# Fitting an antibody to a charged surface of the MG029 homolog

A surface that mixes charges with greasy side chains asks two things of a binder. Nonpolar groups need a close-fitting cover, while charged groups need partners to make up for any water they lose. The site considered here, on the uncharacterized MG029 homolog from Mycoplasma pneumoniae, posed both problems, with a leucine and a tyrosine lying among acidic and basic residues, mostly on helices and loops.

Target sequence: MKKLLVIVYPDMNDVEYTNTMVVFGFVKELQTVIYHPNLSTVKGSNGVTLVNQITSKVNLEEFDGVFIPGGMGATKVLDHDQQLLDTIRYFKDHDKYVFAICDTPNVL

Starting antibody Fv: VH: QVQLVQSGAEVKKPGASVKVSCKASGYTSSVYILHWVRQAPGQGLEWMGYIWAKFDVEKYNEKFKGKATMTSDTSASTAYMELSSLRSDDTAVYYCARGRRTRWDFVYWGQGTTVTVSS VL: DIVMTQSPSTLSASVGDRVTITCKASQSIRKKLAWYQQKPGKAPKLLISDATTLQSGVPSRFSGSGSGTEFTLTISSLQPDDFATYFCQQNKYRPITFGQGTKLEIK

This is the structural model for those sequences.
Amino acid sequence: MKKLLVIVYPDMNDVEYTNTMVVFGFVKELQTVIYHPNLSTVKGSNGVTLVNQITSKVNLEEFDGVFIPGGMGATKVLDHDQQLLDTIRYFKDHDKYVFAICDTPNVL
Amino acid sequence: QVQLVQSGAEVKKPGASVKVSCKASGYTSSVYILHWVRQAPGQGLEWMGYIWAKFDVEKYNEKFKGKATMTSDTSASTAYMELSSLRSDDTAVYYCARGRRTRWDFVYWGQGTTVTVSS
Amino acid sequence: DIVMTQSPSTLSASVGDRVTITCKASQSIRKKLAWYQQKPGKAPKLLISDATTLQSGVPSRFSGSGSGTEFTLTISSLQPDDFATYFCQQNKYRPITFGQGTKLEIK
């Protein structure tokens, strides 16, 4: 069983998040955990997606990788949110999978 | 520059407890993974565990479960390790250590705290 | 637990010598291997991370090599300041484990 941490944040791209989560849903032996350190709900950039099954406390060692959806807000949030940056850095520093779309790699 | 400053040497009798502190100076990072490493006299280095206060995670080397308790006070930039039910073989120098960001190769070390347990 | 075995346990050498210290892991740790120098009464000092990456401020006469299960630390021309004890550390798996140490002494 592989575990994937899914970072959500306000104004993330609705389509990128939804399409990617559907793809992950087809993968056998993959568990996703939706994460934000402070928020219990998150809306996508066009208000189409509402995420409300958000976990705020995790042990990063339990995860095999991290997914960060893209969006116009990704650079803004990740440039100013040290906890989310440190979360992503953990996966890179420990040679785990990092799945990022569009603007997110430029922050890393 | 990050510096780790530990509490002073302790002399204890068997059965007592000791609490070692490790204060970070120059600390501004939201990433605070602090490891504890011991070195018995004339011996090598032994990893005891880490505390990652940001995620409310403590992980112990199984050898020290029940012996060591790691806590932190993030408002004071200080971590603590308490050793209970001390025995003479707990005599050692205890170090706090951390890597850059989330790394587990230790670039920053405290000066060490000598704990001596004698009957 | 990953057992880290260093050799030799003690090494006698002269200033100017080329010395090599070996570290073997009981299973693959890829490149997650660090080298430390420790002088008496002092905390260890990180020399090399990720098997080969020299830390800032460490003299270029120090180098590391290897991956998987076998690793080496090389000092190309020994200086007086290099007489110390050296430890390898694997940091891929919990618990983090160290080699038993290699004491480098003046001949």

All the structures and binding effects described here were computed, and none was measured. Antibody residues carry H: for the heavy chain or L: for the light chain, and target residues have no prefix. Numbering runs sequentially along each chain and follows no antibody scheme.

In the starting model, CDR-H2 laid H:Trp52 against Leu60 and Tyr90, and H:Phe55 against Val58 and Leu60. CDR-H3 met the helix running from Arg89 to His94, with H:Trp104 reaching both His94 and Glu61. Salt bridges joined H:Asp56 to Lys57, L:Arg94 to Glu61 and L:Lys32 to Asp95. Each variant was made from the best design so far and compared with it.

Variant 1. Applied to the starting antibody, H:Y50T/H:K54L/H:D56Y was predicted to be detrimental to binding. All three positions lay in CDR-H2, where H:Tyr50 had hydrogen-bonded to Glu61, H:Lys54 had rested against Gln83 and H:Asp56 had paired with Lys57. The variant could not be placed reliably on the target, so its new contacts were unknown. Shortening the tyrosine and removing the aspartate's charge may have cost two polar links at once.

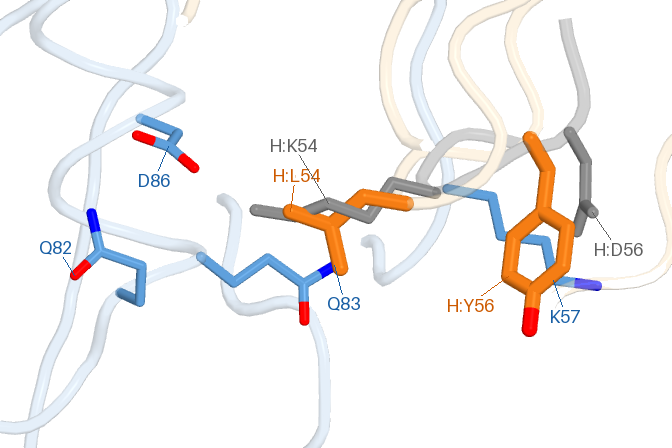
H:K54L and H:D56Y near target Lys57, Gln82, Gln83 and Asp86, with old side chains in gray, new ones in orange and target residues in blue. Only one of the repeated predictions is pictured each time, with dashes for its possible hydrogen bonds; the text counts only contacts that most of the models share.

Variant 2. H:R101Y/L:R94T was computed to be favorable for binding. In CDR-H3, H:Arg101 had pressed against Arg89, bringing two positive charges together, and tyrosine kept the contact without the charge. In CDR-L3, L:Thr94 replaced the arginine's salt bridge to Glu61 with a hydrogen bond. Elsewhere, H:Phe55 gained contact with Thr87 and H:Thr102 added a backbone hydrogen bond with Asp93, while H:Tyr50 lost its packing against Glu61. Relief of repulsion was a plausible explanation, though neither edit was tested alone. Both were carried forward.

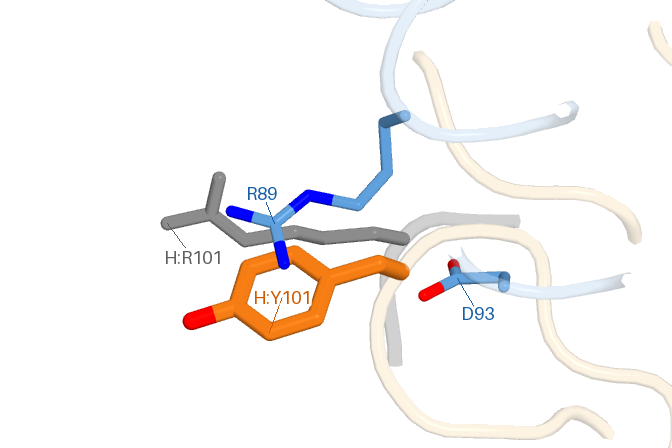
H:R101Y beside target Arg89 and Asp93.

Variant 3. Predicted affinity following H:K59D/H:W104Q/L:T94K turned out far lower. The three positions converged on Glu61: H:Lys59 in CDR-H2 had grazed it, L:Thr94 had hydrogen-bonded to it, and H:Trp104 had covered it along with His94. No dependable model of the new complex emerged. Aspartate may have repelled Glu61, and glutamine offered much less nonpolar surface than tryptophan. Any attraction from the new lysine apparently failed to compensate.

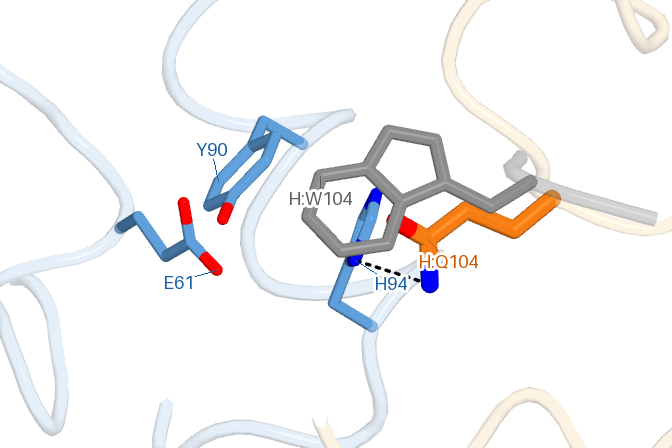
H:W104Q with target Glu61, Tyr90 and His94.

Variant 4. H:V31R/H:K54S, applied to the best design so far, yielded a far tighter predicted binder. In CDR-H1, H:Val31 had offered only a hydrocarbon surface to Asp86. Arginine formed a salt bridge with that carboxylate and also lay against Gln82. H:Ser54 gave up the lysine's packing against Gln83 but preserved the backbone hydrogen bond with it. The new charge pair suited this acidic stretch of helix, although trimming the lysine could also have helped. Both edits were kept.

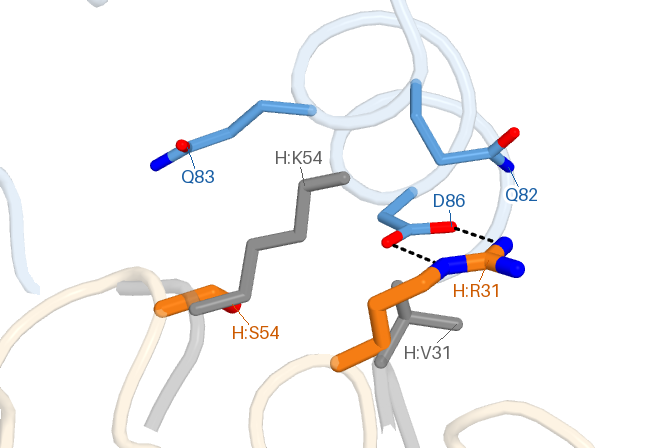
H:K54S and H:V31R alongside target Gln82, Gln83 and Asp86.

Variant 5. H:Y50R/L:K32H was, by prediction, a large setback. H:Arg50 hydrogen-bonded to Asn59, whereas the tyrosine had engaged Glu61. In CDR-L1, L:Lys32 had made both a salt bridge with Asp95 and a hydrogen bond to the backbone of Asp93. Histidine, shorter and usually neutral, touched His94 and hydrogen-bonded to Asp95 but reproduced neither interaction. CDR-H2 contacts also shifted, with H:Phe55 leaving Leu60 and Thr87 and gaining a backbone hydrogen bond with Tyr35. The new contacts seemed a poor exchange for the old.

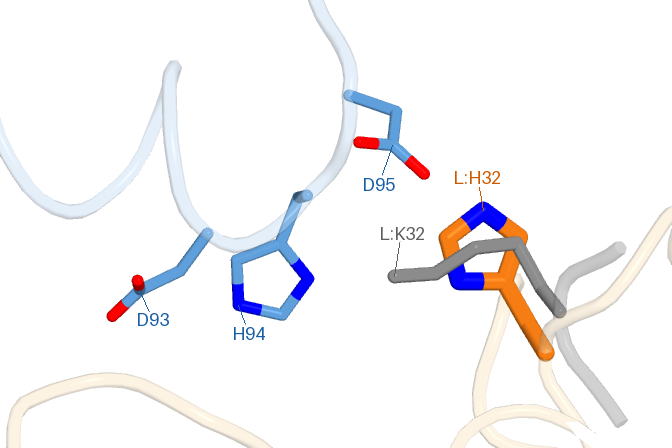
L:K32H next to target Asp93, His94 and Asp95.

Variant 6. Applied to the best design so far, H:R31S/H:T102S/H:W104Y was predicted to weaken binding. H:Ser31 scarcely reached Asp86, losing both the arginine's salt bridge and its contact with Gln82. H:Ser102 reproduced the threonine's contacts with Tyr90, Asp93 and His94. H:Tyr104 stayed against His94 but met Glu61 through a hydrogen bond in place of packing. The contacts thus pointed toward H:31 or H:104 as the source of the loss, without distinguishing between them.

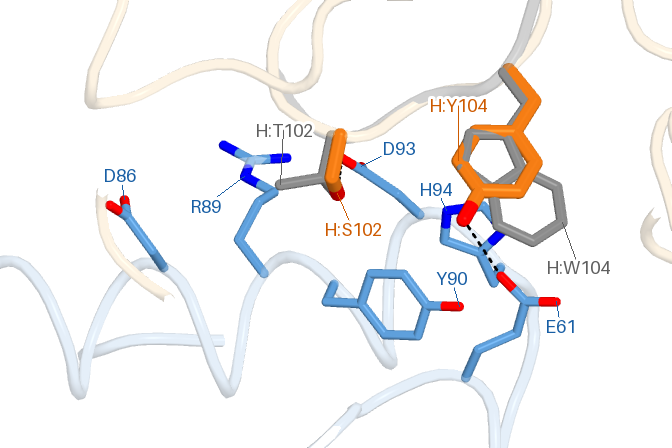
H:T102S and H:W104Y among target residues including Glu61, Tyr90, Asp93 and His94.

Variant 7. H:Y101T/H:W104L/L:K32H was modelled as strongly unfavorable for binding. H:Thr101 traded the tyrosine's contact with Arg89 for a hydrogen bond to Asp93, and H:Leu104 retained His94 but no longer reached Glu61. L:His32 merely rested against Asp95, without the lysine's salt bridge or its bond to the Asp93 backbone. L:Arg30 picked up a salt bridge with Asp95, and L:Asp50 no longer sat close to that like charge, but these gains apparently did not offset the losses.

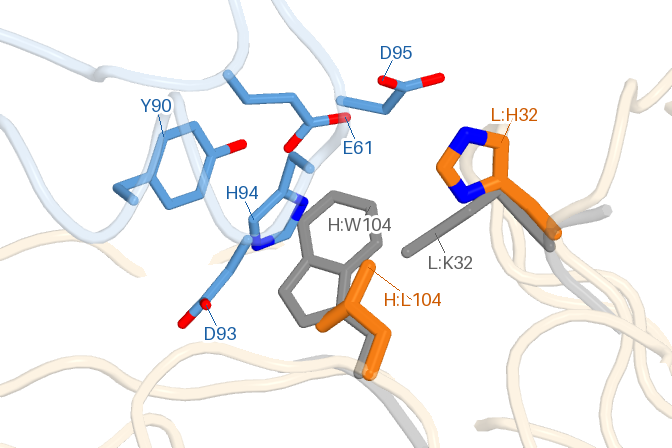
L:K32H and H:W104L with target Glu61, Tyr90, Asp93, His94 and Asp95.

Variant 8. Computed affinity following H:V57M/H:Y101D/H:T102S came out slightly higher. In CDR-H2, H:Val57 had only brushed Val58 and Asn59, while the longer, flexible methionine settled against Asn59 and Leu60. H:Ser102 again kept the threonine's packing and hydrogen bonds. H:Asp101 remained against Arg89, now with an opposite charge, but formed no salt bridge and sat near the negative Asp93. Better nonpolar coverage, partly offset by that repulsion, could explain the small gain. All three edits were carried forward.

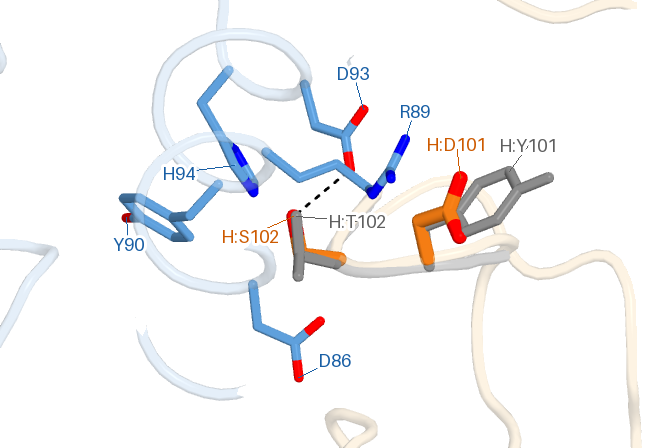
H:T102S and H:Y101D by target Asp86, Arg89, Tyr90, Asp93 and His94.

Variant 9. H:W52L/H:F55E/L:K32H was expected to be a major setback for binding. H:Trp52 had covered Leu60 and Tyr90, while H:Phe55 had nestled among Leu60, Gln83, Asp86 and Thr87. The variant's position on the target was too uncertain to read contacts from. Chemically, it removed two aromatic rings, put a carboxylate at a position that had faced Asp86, and took away the lysine paired with Asp95. Any of these could have contributed.

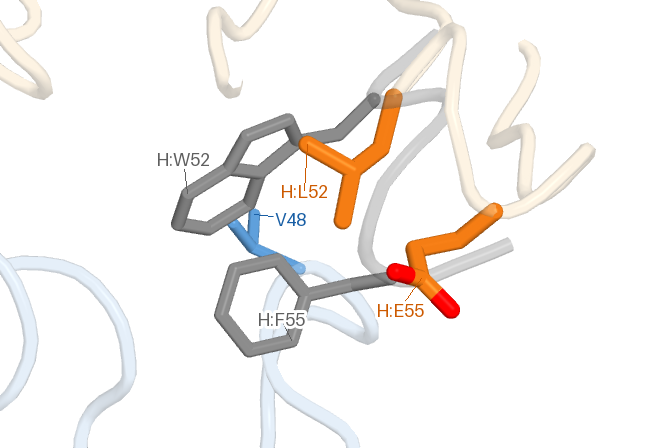
H:F55E and H:W52L with target Val48, the old binder laid onto the new pose.

Variant 10. H:R31S/H:M57E yielded a much looser binder in the prediction. H:Ser31 did reach Asp86 this time, but a hydrogen bond replaced the salt bridge and the Gln82 contact disappeared. H:Glu57 only skimmed Asn59 and lost the methionine's hold on Leu60. H:Phe55 also came away from Leu60 and Thr87, and H:Tyr50 lost its bond to Glu61. New hydrogen bonds with Lys57, Asn59 and Glu61 seemed unable to make up for the missing charge pair and packing.

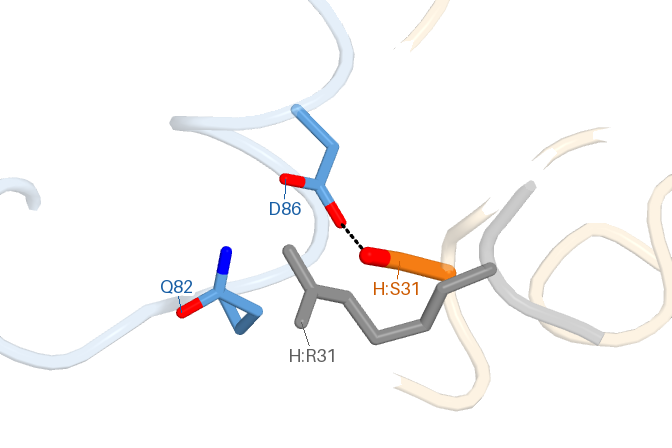
H:R31S near target Gln82 and Asp86.

Variant 11. Applied to this antibody, H:W104Y/L:K92R was predicted to be detrimental to binding. Tyrosine again kept His94 and exchanged packing against Glu61 for a hydrogen bond. At L:92 in CDR-L3, neither lysine nor arginine made lasting contact with the target. Elsewhere, the H:Asp56 salt bridge and the L:Thr94 hydrogen bond were lost, although H:Tyr50 regained packing against Glu61. Together with variant 6, this suggested that tyrosine fitted H:104 less well than tryptophan, though an indirect effect of the light-chain edit remained possible.

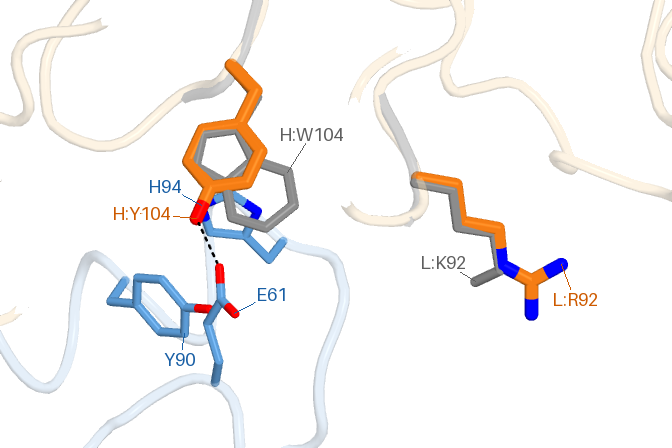
H:W104Y and L:K92R, shown with target Glu61, Tyr90 and His94.

Variant 12. H:R31Y/H:Y50R/H:W52M was computed to be highly unfavorable for binding. The replaced residues had served different parts of the site: H:Arg31 at Gln82 and Asp86, H:Tyr50 at Glu61, and H:Trp52 at Leu60 and Tyr90. With no trustworthy bound structure, the explanation rested on chemistry alone. Tyrosine could not supply the arginine's charge, and methionine lacked the broad, flat face of tryptophan, so several attachment points may have weakened together.

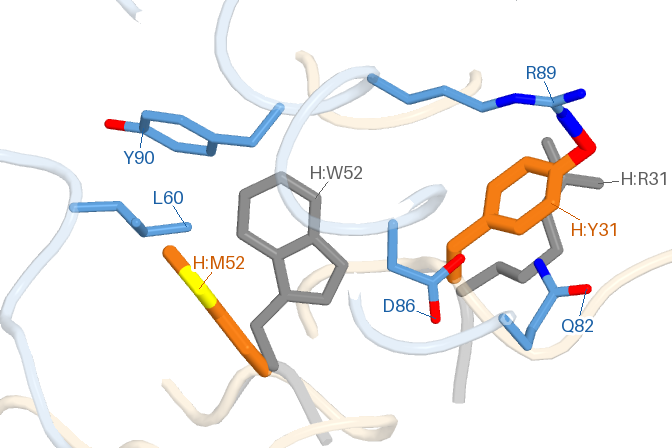
H:R31Y and H:W52M with target Leu60, Gln82, Asp86, Arg89 and Tyr90, the old binder superimposed on the new pose.

Variant 13. Predicted affinity after H:R31M/H:S102K/H:W104K turned out much lower. H:Ser102 had sat against Tyr90 while hydrogen-bonding with Asp93 and His94, and H:Trp104 had spanned Glu61 and His94. The modelling did not settle on a convincing arrangement for the variant. Despite the acids nearby, lysine may have been too long for the serine's place and too polar for the tryptophan's. Methionine at H:31 also removed the positive partner of Asp86.

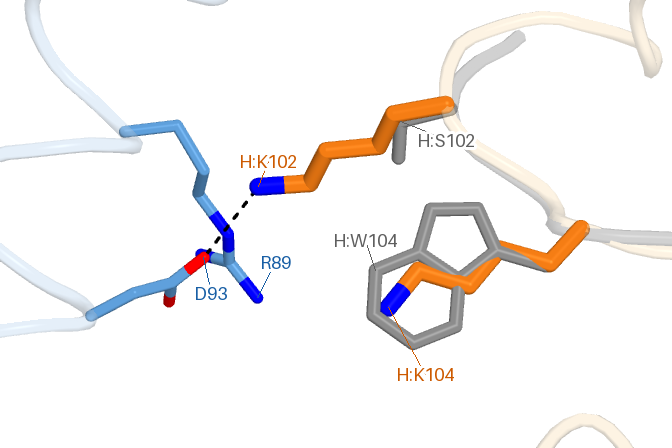
H:S102K and H:W104K with target Arg89 and Asp93, the old binder overlaid on the new pose.

Variant 14. H:W104M/L:K32R/L:T52S yielded a binder predicted to be about equivalent to the best design so far. L:Arg32 preserved both the Asp95 salt bridge and the bond to the Asp93 backbone, as histidine had not. H:Met104 kept His94 but lost Glu61, which gained packing from H:Tyr50 and lost its hydrogen bond with L:Thr94. Position L:52 in CDR-L2 had no persistent target contact before or after. Tryptophan at H:104 therefore appeared replaceable, at least in this combination. The edits were not carried forward.

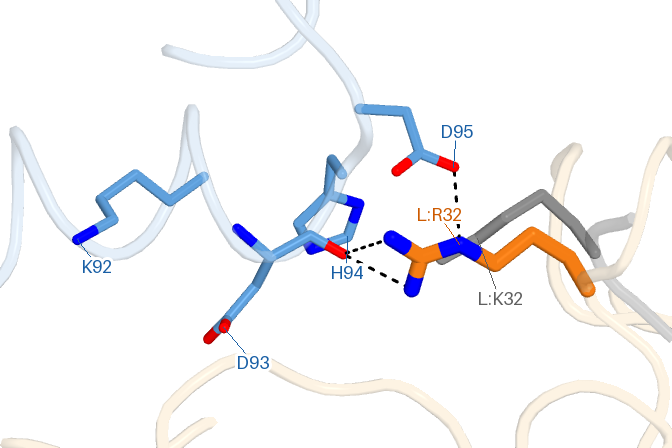
L:K32R beside target Lys92, Asp93, His94 and Asp95.

Variant 15. H:F55S/H:D101E was likely a severe setback, according to the prediction. Serine was too small to fill the space H:Phe55 had occupied between Leu60 and the helix bearing Gln83, Asp86 and Thr87. Glutamate kept the charge of H:Asp101, which had lain near Arg89 and Asp93, on a longer side chain. No reliable complex was obtained. Loss of the ring seemed the likelier cause, consistent with variant 9, but neither variant isolated it.

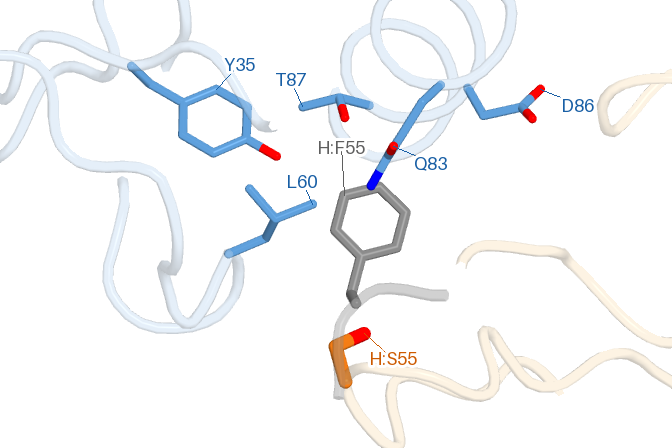
H:F55S with target Tyr35, Leu60, Gln83, Asp86 and Thr87.

The best design overall was variant 8, which differed from the start by H:V31R/H:K54S/H:V57M/H:R101D/H:T102S/L:R94T. It was predicted to bind far better than the starting antibody, and its interface was modelled with confidence.

Final sequence: VH: QVQLVQSGAEVKKPGASVKVSCKASGYTSSRYILHWVRQAPGQGLEWMGYIWASFDMEKYNEKFKGKATMTSDTSASTAYMELSSLRSDDTAVYYCARGRDSRWDFVYWGQGTTVTVSS VL: DIVMTQSPSTLSASVGDRVTITCKASQSIRKKLAWYQQKPGKAPKLLISDATTLQSGVPSRFSGSGSGTEFTLTISSLQPDDFATYFCQQNKYTPITFGQGTKLEIK

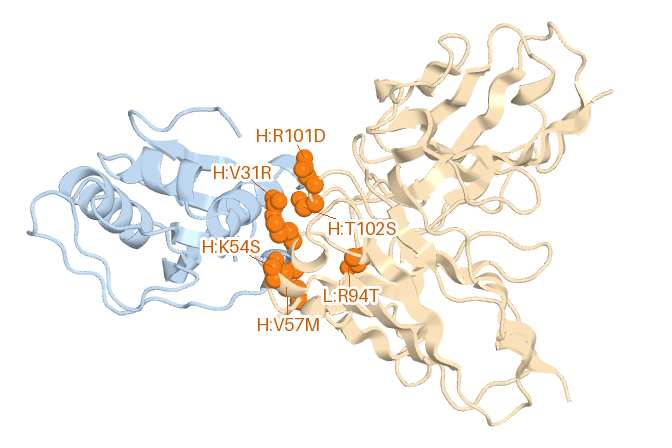
The whole final complex, with the target in pale blue, the binder in pale orange and side chains that differ from the start as orange spheres.

Against this target, the predictions favored a nonpolar cover over Leu60 and Tyr90, built from aromatic rings at H:52 and H:55 and supported by methionine at H:57. Around it they favored matched charges: arginine at H:31 for Asp86, lysine or arginine at L:32 for Asp95, and aspartate at H:56 for Lys57. Glu61 was met by hydrogen bonds from H:Tyr50 and L:Thr94 and a salt bridge from H:Lys59. The preferred designs had serine at H:54, a small hydroxyl side chain at H:102, tyrosine or aspartate at H:101 facing Arg89, and tryptophan at H:104 against His94, with methionine tolerated there in one combination.

The predictions argued against removing the CDR-H2 rings, putting carboxylates near Leu60, facing Arg89 with another arginine, or giving up the positive charges at H:31 and L:32. Variants with glutamine, lysine, tyrosine or leucine at H:104 also fared worse. Because every variant combined edits, these preferences were inferences, best supported where the same pattern recurred.